Side-chain substitutions in an antibody Fv designed against YjbR

The target was the YjbR protein from Micrococcales: MTGEQRWRDVEDLLASLEGVRLHQDPRGRRWCVRGRLVARQIDEATLLVRATPERREALLSRWPTTFSVRPELEAHAKVLADVVEGDLDAVRSSLREAWELQRGDA

The starting Fv, with its heavy chain (HC) and light chain (LC) each numbered sequentially, was: VH: EVQLVESGAEVKKPGSSVKVSCKASGYISRFASNHWVRQAPGQGLEWMGGISPYFGLTYYAQKFQGRVTITADESTSTAYMELSSLRSEDTAVYYCARGRRRRLKPKFVWGQGTTVTVSS VL: QSALTQPASVSGSLGQSVTISCTGTSSDVGDIKYLSWYQQHPGKAPNLMIYETNRQSGVSNRFSGSKSGNTASLTISGLQAEDEADYYCSSYLVLLLIVFGGGTKLTVL

The two are predicted to dock like this:
């Protein structure tokens, strides 16, 4: 799949998740459910995705070229996902998990 | 290698508009964004705005909101910046920069700059 | 919106090292900043030298970048005459939003 097709696939997935709304503003594109962040586009290839610290460690261990974390994210429940060149099934699974996390009971 | 060629220098009267073009030679990713940055004589770099056509995003710096319009024509690999209601403070070199950030690493190319002089 | 603060000028002697600082303000929790350094000689377009801590292809290893919190530093070792230029830090806050520091004039003595 091309990077263009991969972005469309991810966008279609996010749009299919119940209650997810897309917000576009100077900070870029953000997908939220019940006002809580599911994912945010941070550049032309990368999504910032909600993930528990435990799940983030699993993602980084299993798919070390698809997922990453920067120092400023380490204290937050977030992980970076490569949409364009990463494992697309892993990215999609992480998005569904982020949605489950954010739509559920806090 | 990719090169950006901007349109030629312009001399404008206050109150008029200017439209600068920026044509890319060679391949640029469909994910590429285009940015416009200006520099008044003896001053620093000032970002004016950008466009990401693939993602359907266009943003302008607050200072220029309402006076600047940034567009892109992907069929000709050309981006445009139009600044209206010109005043003497708009005298500057206007740069385009095109490229993208992938895996948090930028690949940007800059045009040669277009001098716009606003005088009566 | 965040501002980037640089010293207006720095100087160093041939063969010495200089460091140029760039300090931003905190952004919202969860926002990502990507600090970078541009070199600009008179009459020329800016040239990207360092992205975060990574040198761009073709950039001399005399140029190095570091980052700690909201502060980035550009260090130029073994100063040469051609290093005399203006240096800008920049932050890529979101997909399209770019912020430039005020610039630092480097004088090589």
């Amino acid at each position: 799949m091309t990077g263009e097709q991969r972005w469309r696939d991810v966008e279609d997935l996010l749009a299919s998740l119940e209650g997810v709304r897309l917000h576009q503003d100077p900070r870029g594109r953000r997908w939220c459910v019940r006002g809580r962040l599911v994912a945010r586009q941070i550049d032309e290839a990368t999504l910032l995705v909600r993930a528990t610290p435990e799940r983030r460690e699993a993602l980084l261990s299993r798919w070390p070229t698809t997922f990453s974390v920067r120092p400023e994210l380490e204290a937050h429940a977030k992980v970076l996902a490569d949409v364009v060149e990463g494992d697309l099934d892993a990215v999609r699974s992480s998005l569904r998990e982020a949605w489950e996390l954010q739509r559920g009971d806090a | 290698e990719v090169q950006l060629v901007e349109s030629g220098a312009e001399v404008k009267k206050p109150g008029s508009s200017v439209k600068v073009s920026c044509k890319a030679s060679g391949y640029i990713s469909r994910f590429a964004s285009n940015h416009w940055v200006r520099q008044a004589p003896g001053q620093g770099l000032e970002w004016m705005g950008g466009i990401s056509p693939y993602f359907g995003l266009t943003y302008y710096a607050q200072k220029f909101q309402g006076r600047v319009t940034i567009t892109a024509d992907e069929s000709t690999s050309t981006a445009y910046m139009e600044l209206s209601s010109l005043r003497s403070e708009d005298t500057a070199v206007y740069y385009c920069a095109r490229g993208r950030r992938r895996r948090l690493k930028p690949k940007f190319v800059w045009g040669q700059g277009t001098t716009v002089t606003v005088s009566s | 919106q965040s501002a980037l603060t640089q010293p207006a000028s720095v100087s160093g002697s041939l063969g010495q090292s200089v460091t140029i600082s760039c300090t931003g303000t905190s952004s919202d929790v969860g926002d990502i900043k990507y600090l970078s350094w541009y070199q600009q000689h008179p009459g020329k377009a800016p040239n990207l030298m360092i992205y975060e801590t990574n040198r761009q292809s073709g950039v001399s290893n005399r140029f190095s970048g570091s980052k700690s919190g909201n502060t980035a530093s550009l260090t130029i070792s073994g100063l040469q005459a051609e290093d005399e230029a203006d240096y800008y830090c920049s932050s890529y806050l979101v997909l399209l939003l770019i912020v430039f520091g005020g610039g630092t004039k480097l004088t090589v003595l």

Every structure and every verdict on binding here was predicted by computer, and none was measured.

The first step changed HC arginine 101 to tyrosine and LC aspartate 31 to serine. The arginine, in CDR-H3, had rested on target Asp43 and hydrogen-bonded through its backbone to Glu44, while the aspartate, in CDR-L1, had formed a salt bridge with target Arg40. The pair ranked worse, so the starting design remained the baseline. No reliable complex emerged. Lost charge pairing may have been responsible, at either position.

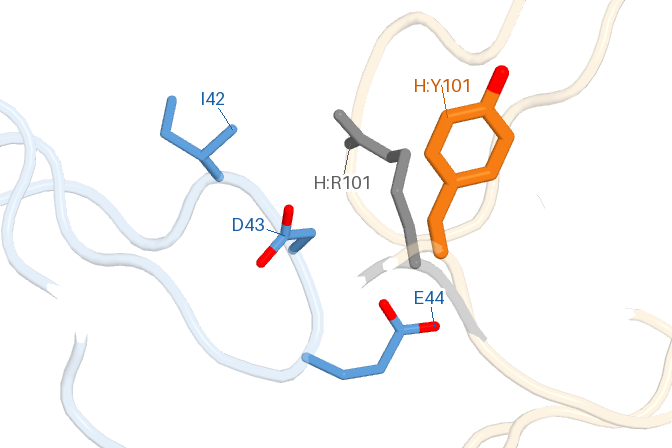
HC arginine 101 to tyrosine, with the old side chain in gray, the new one in orange, and target Ile42, Asp43 and Glu44 in blue. Dashes in these pictures mark polar contacts in a single prediction; the description keeps to bonds found in a majority of the models.

Next came HC arginine 103 to alanine with LC leucine 97 to phenylalanine. The arginine had made salt bridges to target Asp82 and Glu85, and the leucine had only grazed target Pro26. This step was predicted to be harmful. The antibody could not be placed with confidence, leaving it unclear whether the missing charge or the added bulk mattered.

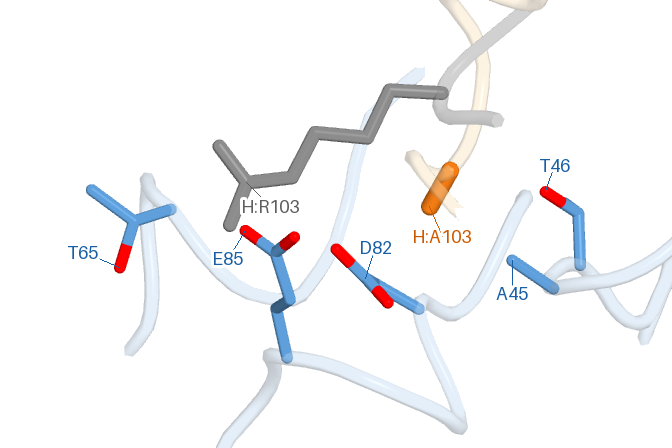
HC arginine 103 to alanine, near target Thr65, Asp82 and Glu85.

LC leucine 95 to serine altered a CDR-L3 residue that had lain against target Asp43 and Glu44. It ranked worse. There was no dependable structure to inspect, but even acidic side chains have nonpolar stems, and a small, polar serine would probably cover them less well.

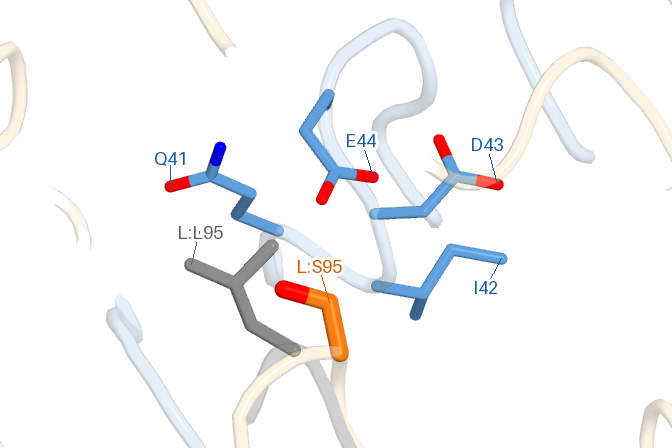
LC leucine 95 to serine, overlaid on the earlier design's pose beside target Gln41, Ile42, Asp43 and Glu44.

In CDR-H1, the next substitution was HC phenylalanine 31 to leucine. The ring had packed against target Gly3, Glu4, Trp7 and Glu44. The variant ranked better and became the baseline. Leucine kept the helical residues Gly3, Glu4 and Trp7 but let go of Glu44, and elsewhere LC Lys67 lost its salt bridge to target Glu72. Those losses did not explain the gain, though a smaller hydrophobic group may have fitted the helix more comfortably.

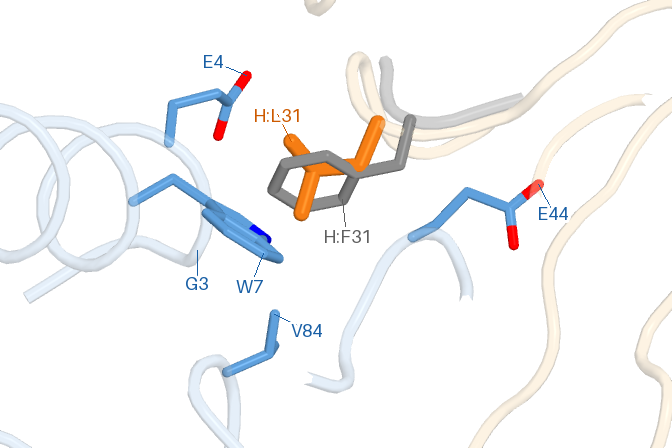
HC phenylalanine 31 to leucine, among target Gly3, Glu4, Trp7 and Glu44.

HC phenylalanine 55 to tyrosine added a hydroxyl to a CDR-H2 ring that had sat among target Trp7, Arg29, Gln41 and Glu44. That was predicted to be severely damaging, and no trustworthy arrangement of the complex was found. The site plausibly lacked either room or a hydrogen-bond partner for the hydroxyl.

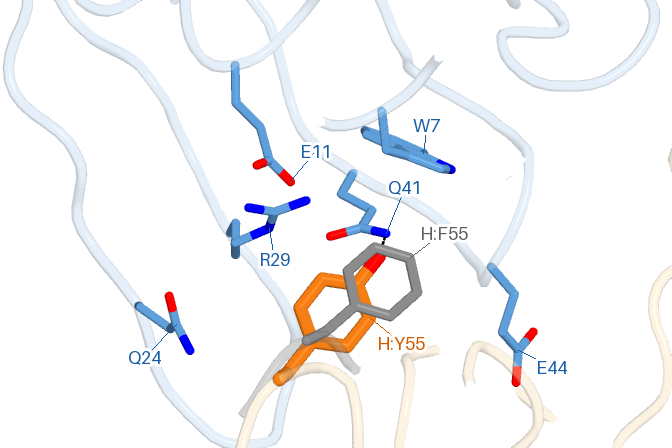
HC phenylalanine 55 to tyrosine, with target Trp7, Arg29, Gln41 and Glu44.

The following step took LC tyrosine 34 to isoleucine. In this baseline the tyrosine had only brushed target Ile42, Asp43 and Arg70. The substitution was predicted to be tolerated, with no advantage, and was not kept. Isoleucine just reached Arg70. Salt bridges appeared from LC Asp31 to target Lys78 and from LC Lys67 to target Glu72, while LC Val29 left target His76. The ring had apparently contributed little that could not be made up elsewhere.

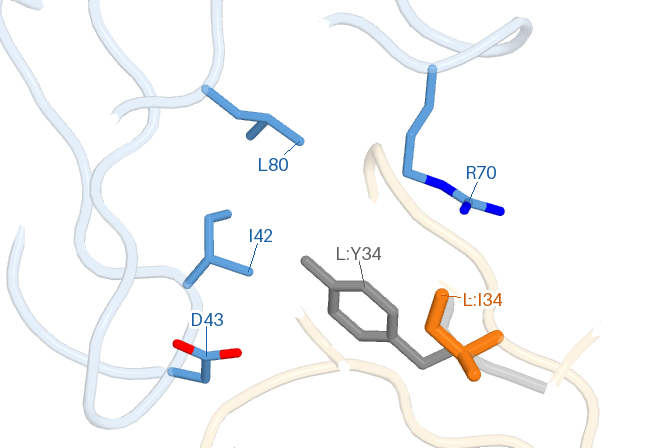
LC tyrosine 34 to isoleucine, beside target Ile42, Asp43 and Arg70.

HC arginine 101 to asparagine was then paired with LC lysine 33 to glutamate. The arginine had leaned on target Asp43, and the lysine's backbone had hydrogen-bonded to target Arg70. The ranking hardly moved, and the baseline stood. Asparagine hydrogen-bonded to target Asp43 and Thr46, perhaps compensating for the arginine, and several other HC contacts shifted. Glutamate preserved the bond to Arg70, as might be expected when the main chain does the work.

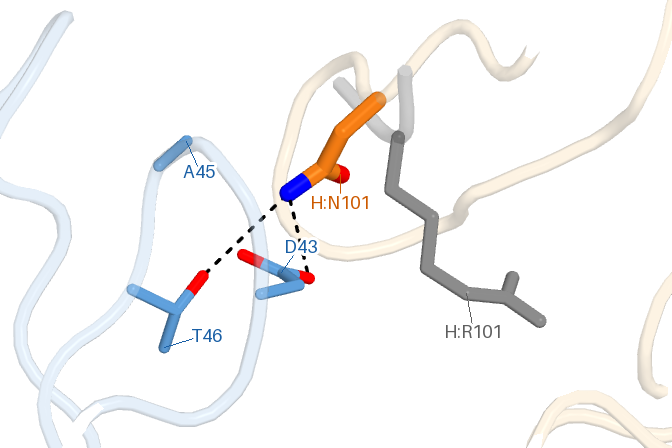
HC arginine 101 to asparagine, with target Asp43, Ala45 and Thr46.

Another step combined HC leucine 31 to tyrosine with HC phenylalanine 55 to tyrosine. Both old residues had touched target Trp7, the leucine also meeting Gly3 and Glu4, and the phenylalanine Arg29, Gln41 and Glu44. The combination ranked far worse and gave no convincing complex. Since HC Tyr55 alone had already been very damaging, HC Tyr31 could not be judged.

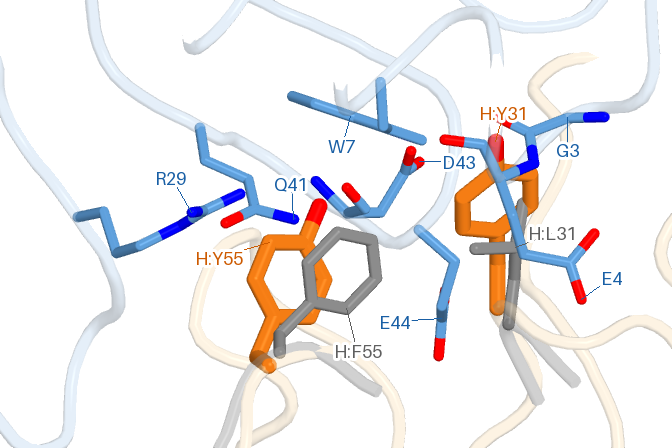
HC leucine 31 to tyrosine and HC phenylalanine 55 to tyrosine, overlaid on the earlier design's pose near target Glu4, Trp7, Arg29 and Glu44.

Then came HC tyrosine 54 to phenylalanine and LC isoleucine 32 to valine. The tyrosine had packed against target Glu4 and Trp7 and hydrogen-bonded to the Glu4 backbone. The isoleucine had met target Ile42, Arg70 and Leu73. Together they were predicted to be advantageous, and both entered the baseline. Phenylalanine gave up that hydrogen bond but extended its packing to target Arg8, while valine kept the same neighbours. HC Arg30 lost its salt bridge to target Glu4. Better seating of the ring along the helix was a possible cause, but neither substitution was tried alone.

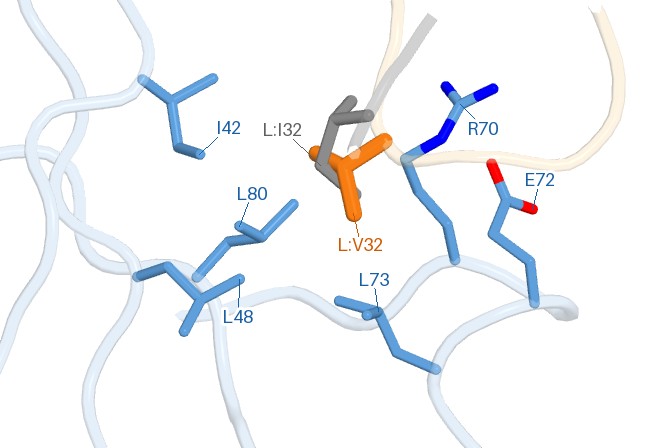
LC isoleucine 32 to valine, among target Ile42, Arg70 and Leu73.

Within CDR-L1, LC glycine 30 to lysine accompanied LC valine 32 to histidine. The glycine had had no lasting partner, and the valine had nestled against target Ile42, Arg70 and Leu73. This variant ranked worse. Lysine only skimmed target Glu72, histidine kept Ile42 and Leu73 but lost Arg70, and HC Arg103 lost a hydrogen bond to the backbone of target Thr65. A polar ring may have suited this largely hydrophobic patch poorly, although the lysine could have shared the blame.

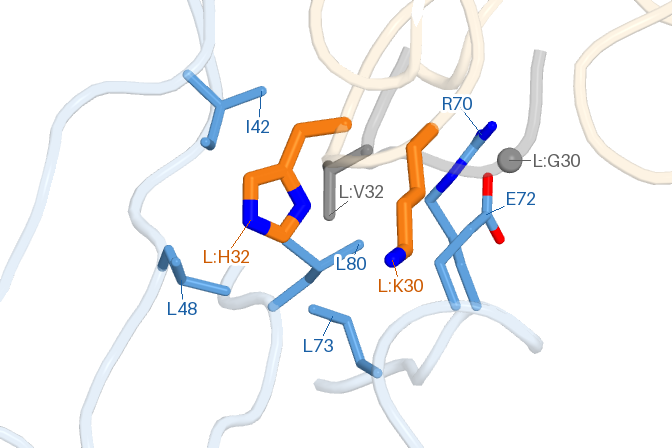
LC glycine 30 to lysine and LC valine 32 to histidine, near target Ile42, Arg70, Glu72 and Leu73.

HC arginine 100 to threonine was tried with LC valine 94 to glycine. The arginine had rested on target Glu44, and the valine on target Arg27. The step was predicted to be helpful, and both substitutions were carried forward. Threonine still lay against Glu44, while glycine made only glancing contact with target Arg27 and Ile42. HC Arg102 gained packing on target Ala45, and HC Arg103 exchanged its hydrogen bond to target Thr65 for one to Ser68 and a backbone bond to Asp43. Trimming either side chain, or both, may have let CDR-H3 settle more closely.

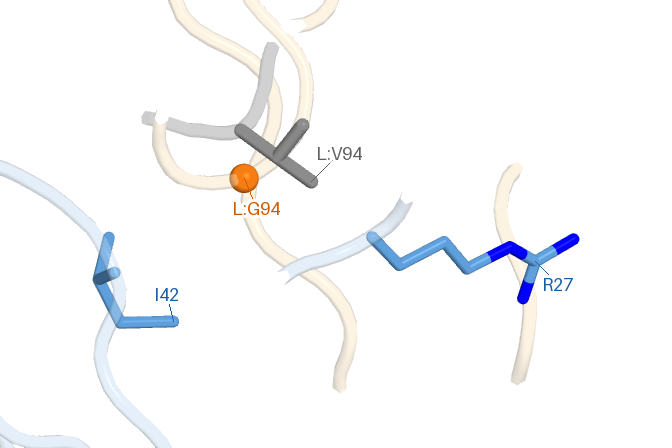
LC valine 94 to glycine, beside target Arg27 and Ile42.

HC arginine 103 to glycine addressed the residue that now hydrogen-bonded to target Asp43 and Ser68 and formed a salt bridge with Asp82. It was predicted to be harmless but no better, so arginine stayed. Glycine scarcely reached target Asp43 and Thr46, and HC Lys105 lost its salt bridge to target Glu85. The contacts did not account for this tolerance, although exposed polar pairs often gain little over contact with water. The result also cast doubt on lost charge as the reason the earlier alanine variant fell.

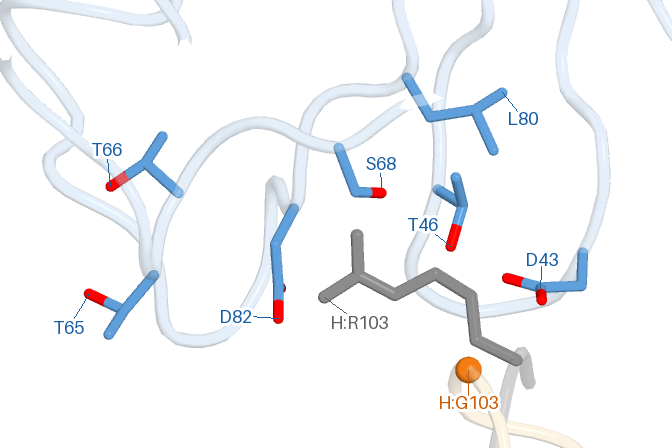
HC arginine 103 to glycine, with target Asp43, Thr46, Ser68 and Asp82.

LC glycine 30 to alanine added a methyl group to a residue that had by now come lightly against target Leu48, Glu72, Leu73, His76 and Lys78. It ranked about level with the baseline and was not adopted. Alanine grazed target Arg27, while LC Asp31 traded its salt bridge with Arg27 for one with target Lys78 and packed against Leu48. The loop seemed able to rearrange at little cost.

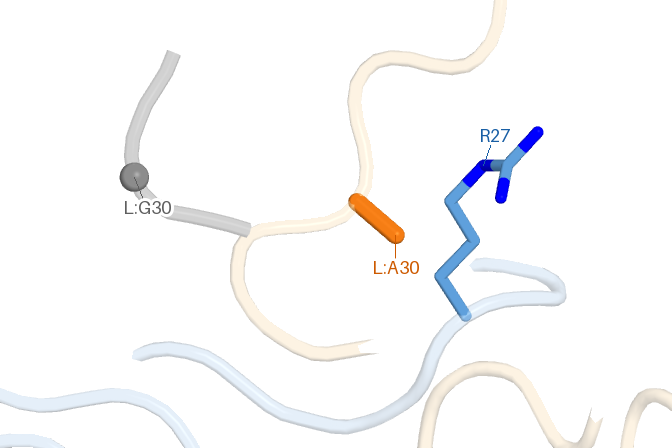
LC glycine 30 to alanine, with the old binder overlaid on the new pose near target Arg27.

The next step joined HC phenylalanine 55 to asparagine with LC aspartate 31 to threonine. The ring had contacted target Trp7, Arg29, Gln41 and Glu44, and the aspartate had paired with target Arg27 and Arg40. The result ranked far worse. Asparagine offered only a hydrogen bond to target Gln24, and threonine merely brushed target Arg27, Arg40 and Glu72. HC Phe54 left target Glu4 and Arg8 for Arg29, Gln41 and Glu44, as though filling the vacancy. Lost packing and lost salt bridges could each have contributed.

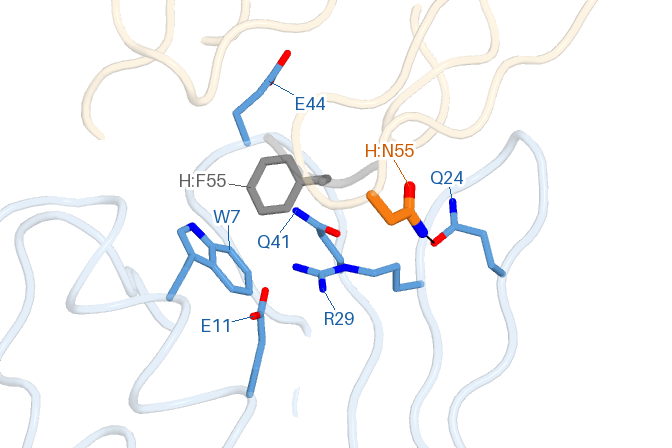
HC phenylalanine 55 to asparagine, among target Trp7, Gln24, Arg29, Gln41 and Glu44.

HC leucine 31 to glutamate replaced the side chain lying on target Gly3, Glu4 and Trp7. It was predicted to be very harmful. Glutamate retained only Gly3, though LC Gly30 gained a backbone hydrogen bond to target Lys78. The likely trouble was lost hydrophobic contact with Trp7, compounded by a negative charge near target Glu4 and Glu44.

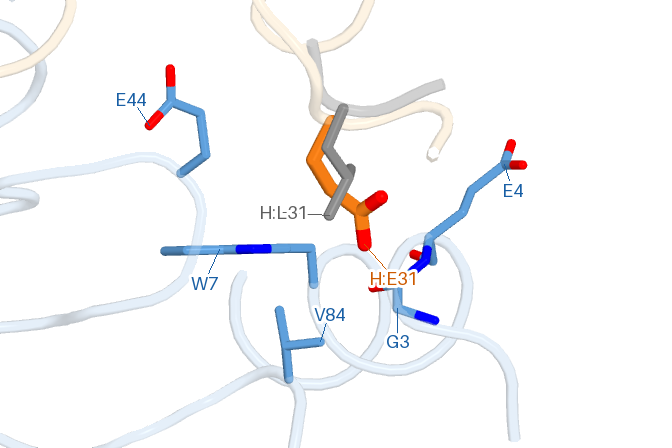
HC leucine 31 to glutamate, near target Gly3, Glu4, Trp7 and Glu44.

HC leucine 31 to isoleucine moved the branch point of that same side chain, whose partners had been target Gly3, Glu4 and Trp7. The isomer ranked worse. It touched target Glu4 and Glu44 but no longer Gly3 or Trp7. Because size and hydrophobicity were nearly unchanged, shape probably made the difference.

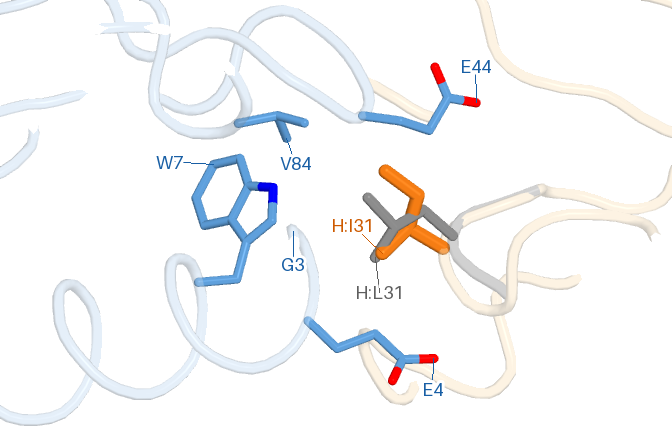
HC leucine 31 to isoleucine, beside target Gly3, Glu4, Trp7 and Glu44.

HC phenylalanine 55 to isoleucine came with LC aspartate 28 to lysine. The ring had occupied its site among target Trp7, Arg29, Gln41 and Glu44, and the aspartate had packed and formed a salt bridge with target Arg27. This pair was predicted to be highly damaging. Isoleucine held only Arg29, and lysine found no stable partner. HC Tyr59 also came away from target Asp25, and LC Tyr34 from target Ile42. An underfilled site and charge repulsion at Arg27 were both plausible causes and could not be separated.

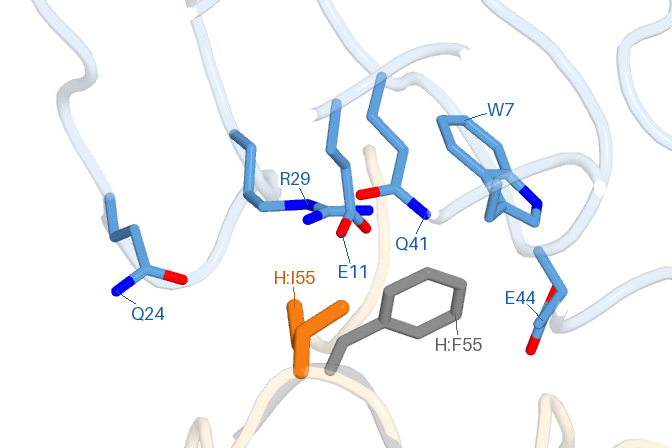
HC phenylalanine 55 to isoleucine, with target Trp7, Arg29, Gln41 and Glu44.

The best design overall carried HC Leu31, Phe54 and Thr100 with LC Val32 and Gly94, and it ranked far better than the start. Its sequence was: VH: EVQLVESGAEVKKPGSSVKVSCKASGYISRLASNHWVRQAPGQGLEWMGGISPFFGLTYYAQKFQGRVTITADESTSTAYMELSSLRSEDTAVYYCARGTRRRLKPKFVWGQGTTVTVSS VL: QSALTQPASVSGSLGQSVTISCTGTSSDVGDVKYLSWYQQHPGKAPNLMIYETNRQSGVSNRFSGSKSGNTASLTISGLQAEDEADYYCSSYLGLLLIVFGGGTKLTVL

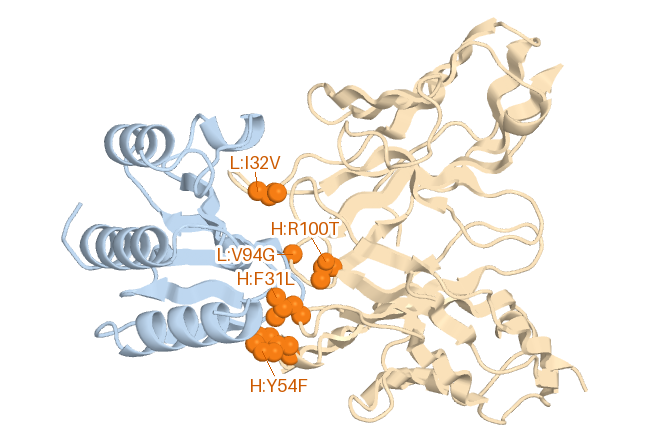
The whole final complex, with the target in pale blue, the binder in pale orange, and side chains that differ from the start as orange spheres.

Above all, the predictions favored well-fitted hydrophobic side chains around target Trp7. That meant leucine at HC 31, ahead of phenylalanine, isoleucine and especially glutamate, and phenylalanine at HC 55, where every variant with a replacement ranked far worse. They also preferred leucine to serine at LC 95, against target Asp43 and Glu44. HC Phe54 on the helix and LC Val32 against target Ile42 and Leu73 were supported only as a pair, as were the small HC Thr100 and LC Gly94.

Around that core, the favored design matched charges. LC Asp28 and Asp31 faced target Arg27, with Asp31 also reaching Arg40, and both looked worth keeping, though neither was replaced alone. A basic CDR-H3 faced target Asp82 and Glu85, yet HC Arg103 could be replaced without predicted cost, as could LC Tyr34. What the predictions discouraged most was polarity, negative charge or a mismatched shape in the side chains at HC 31 and HC 55, beside target Trp7.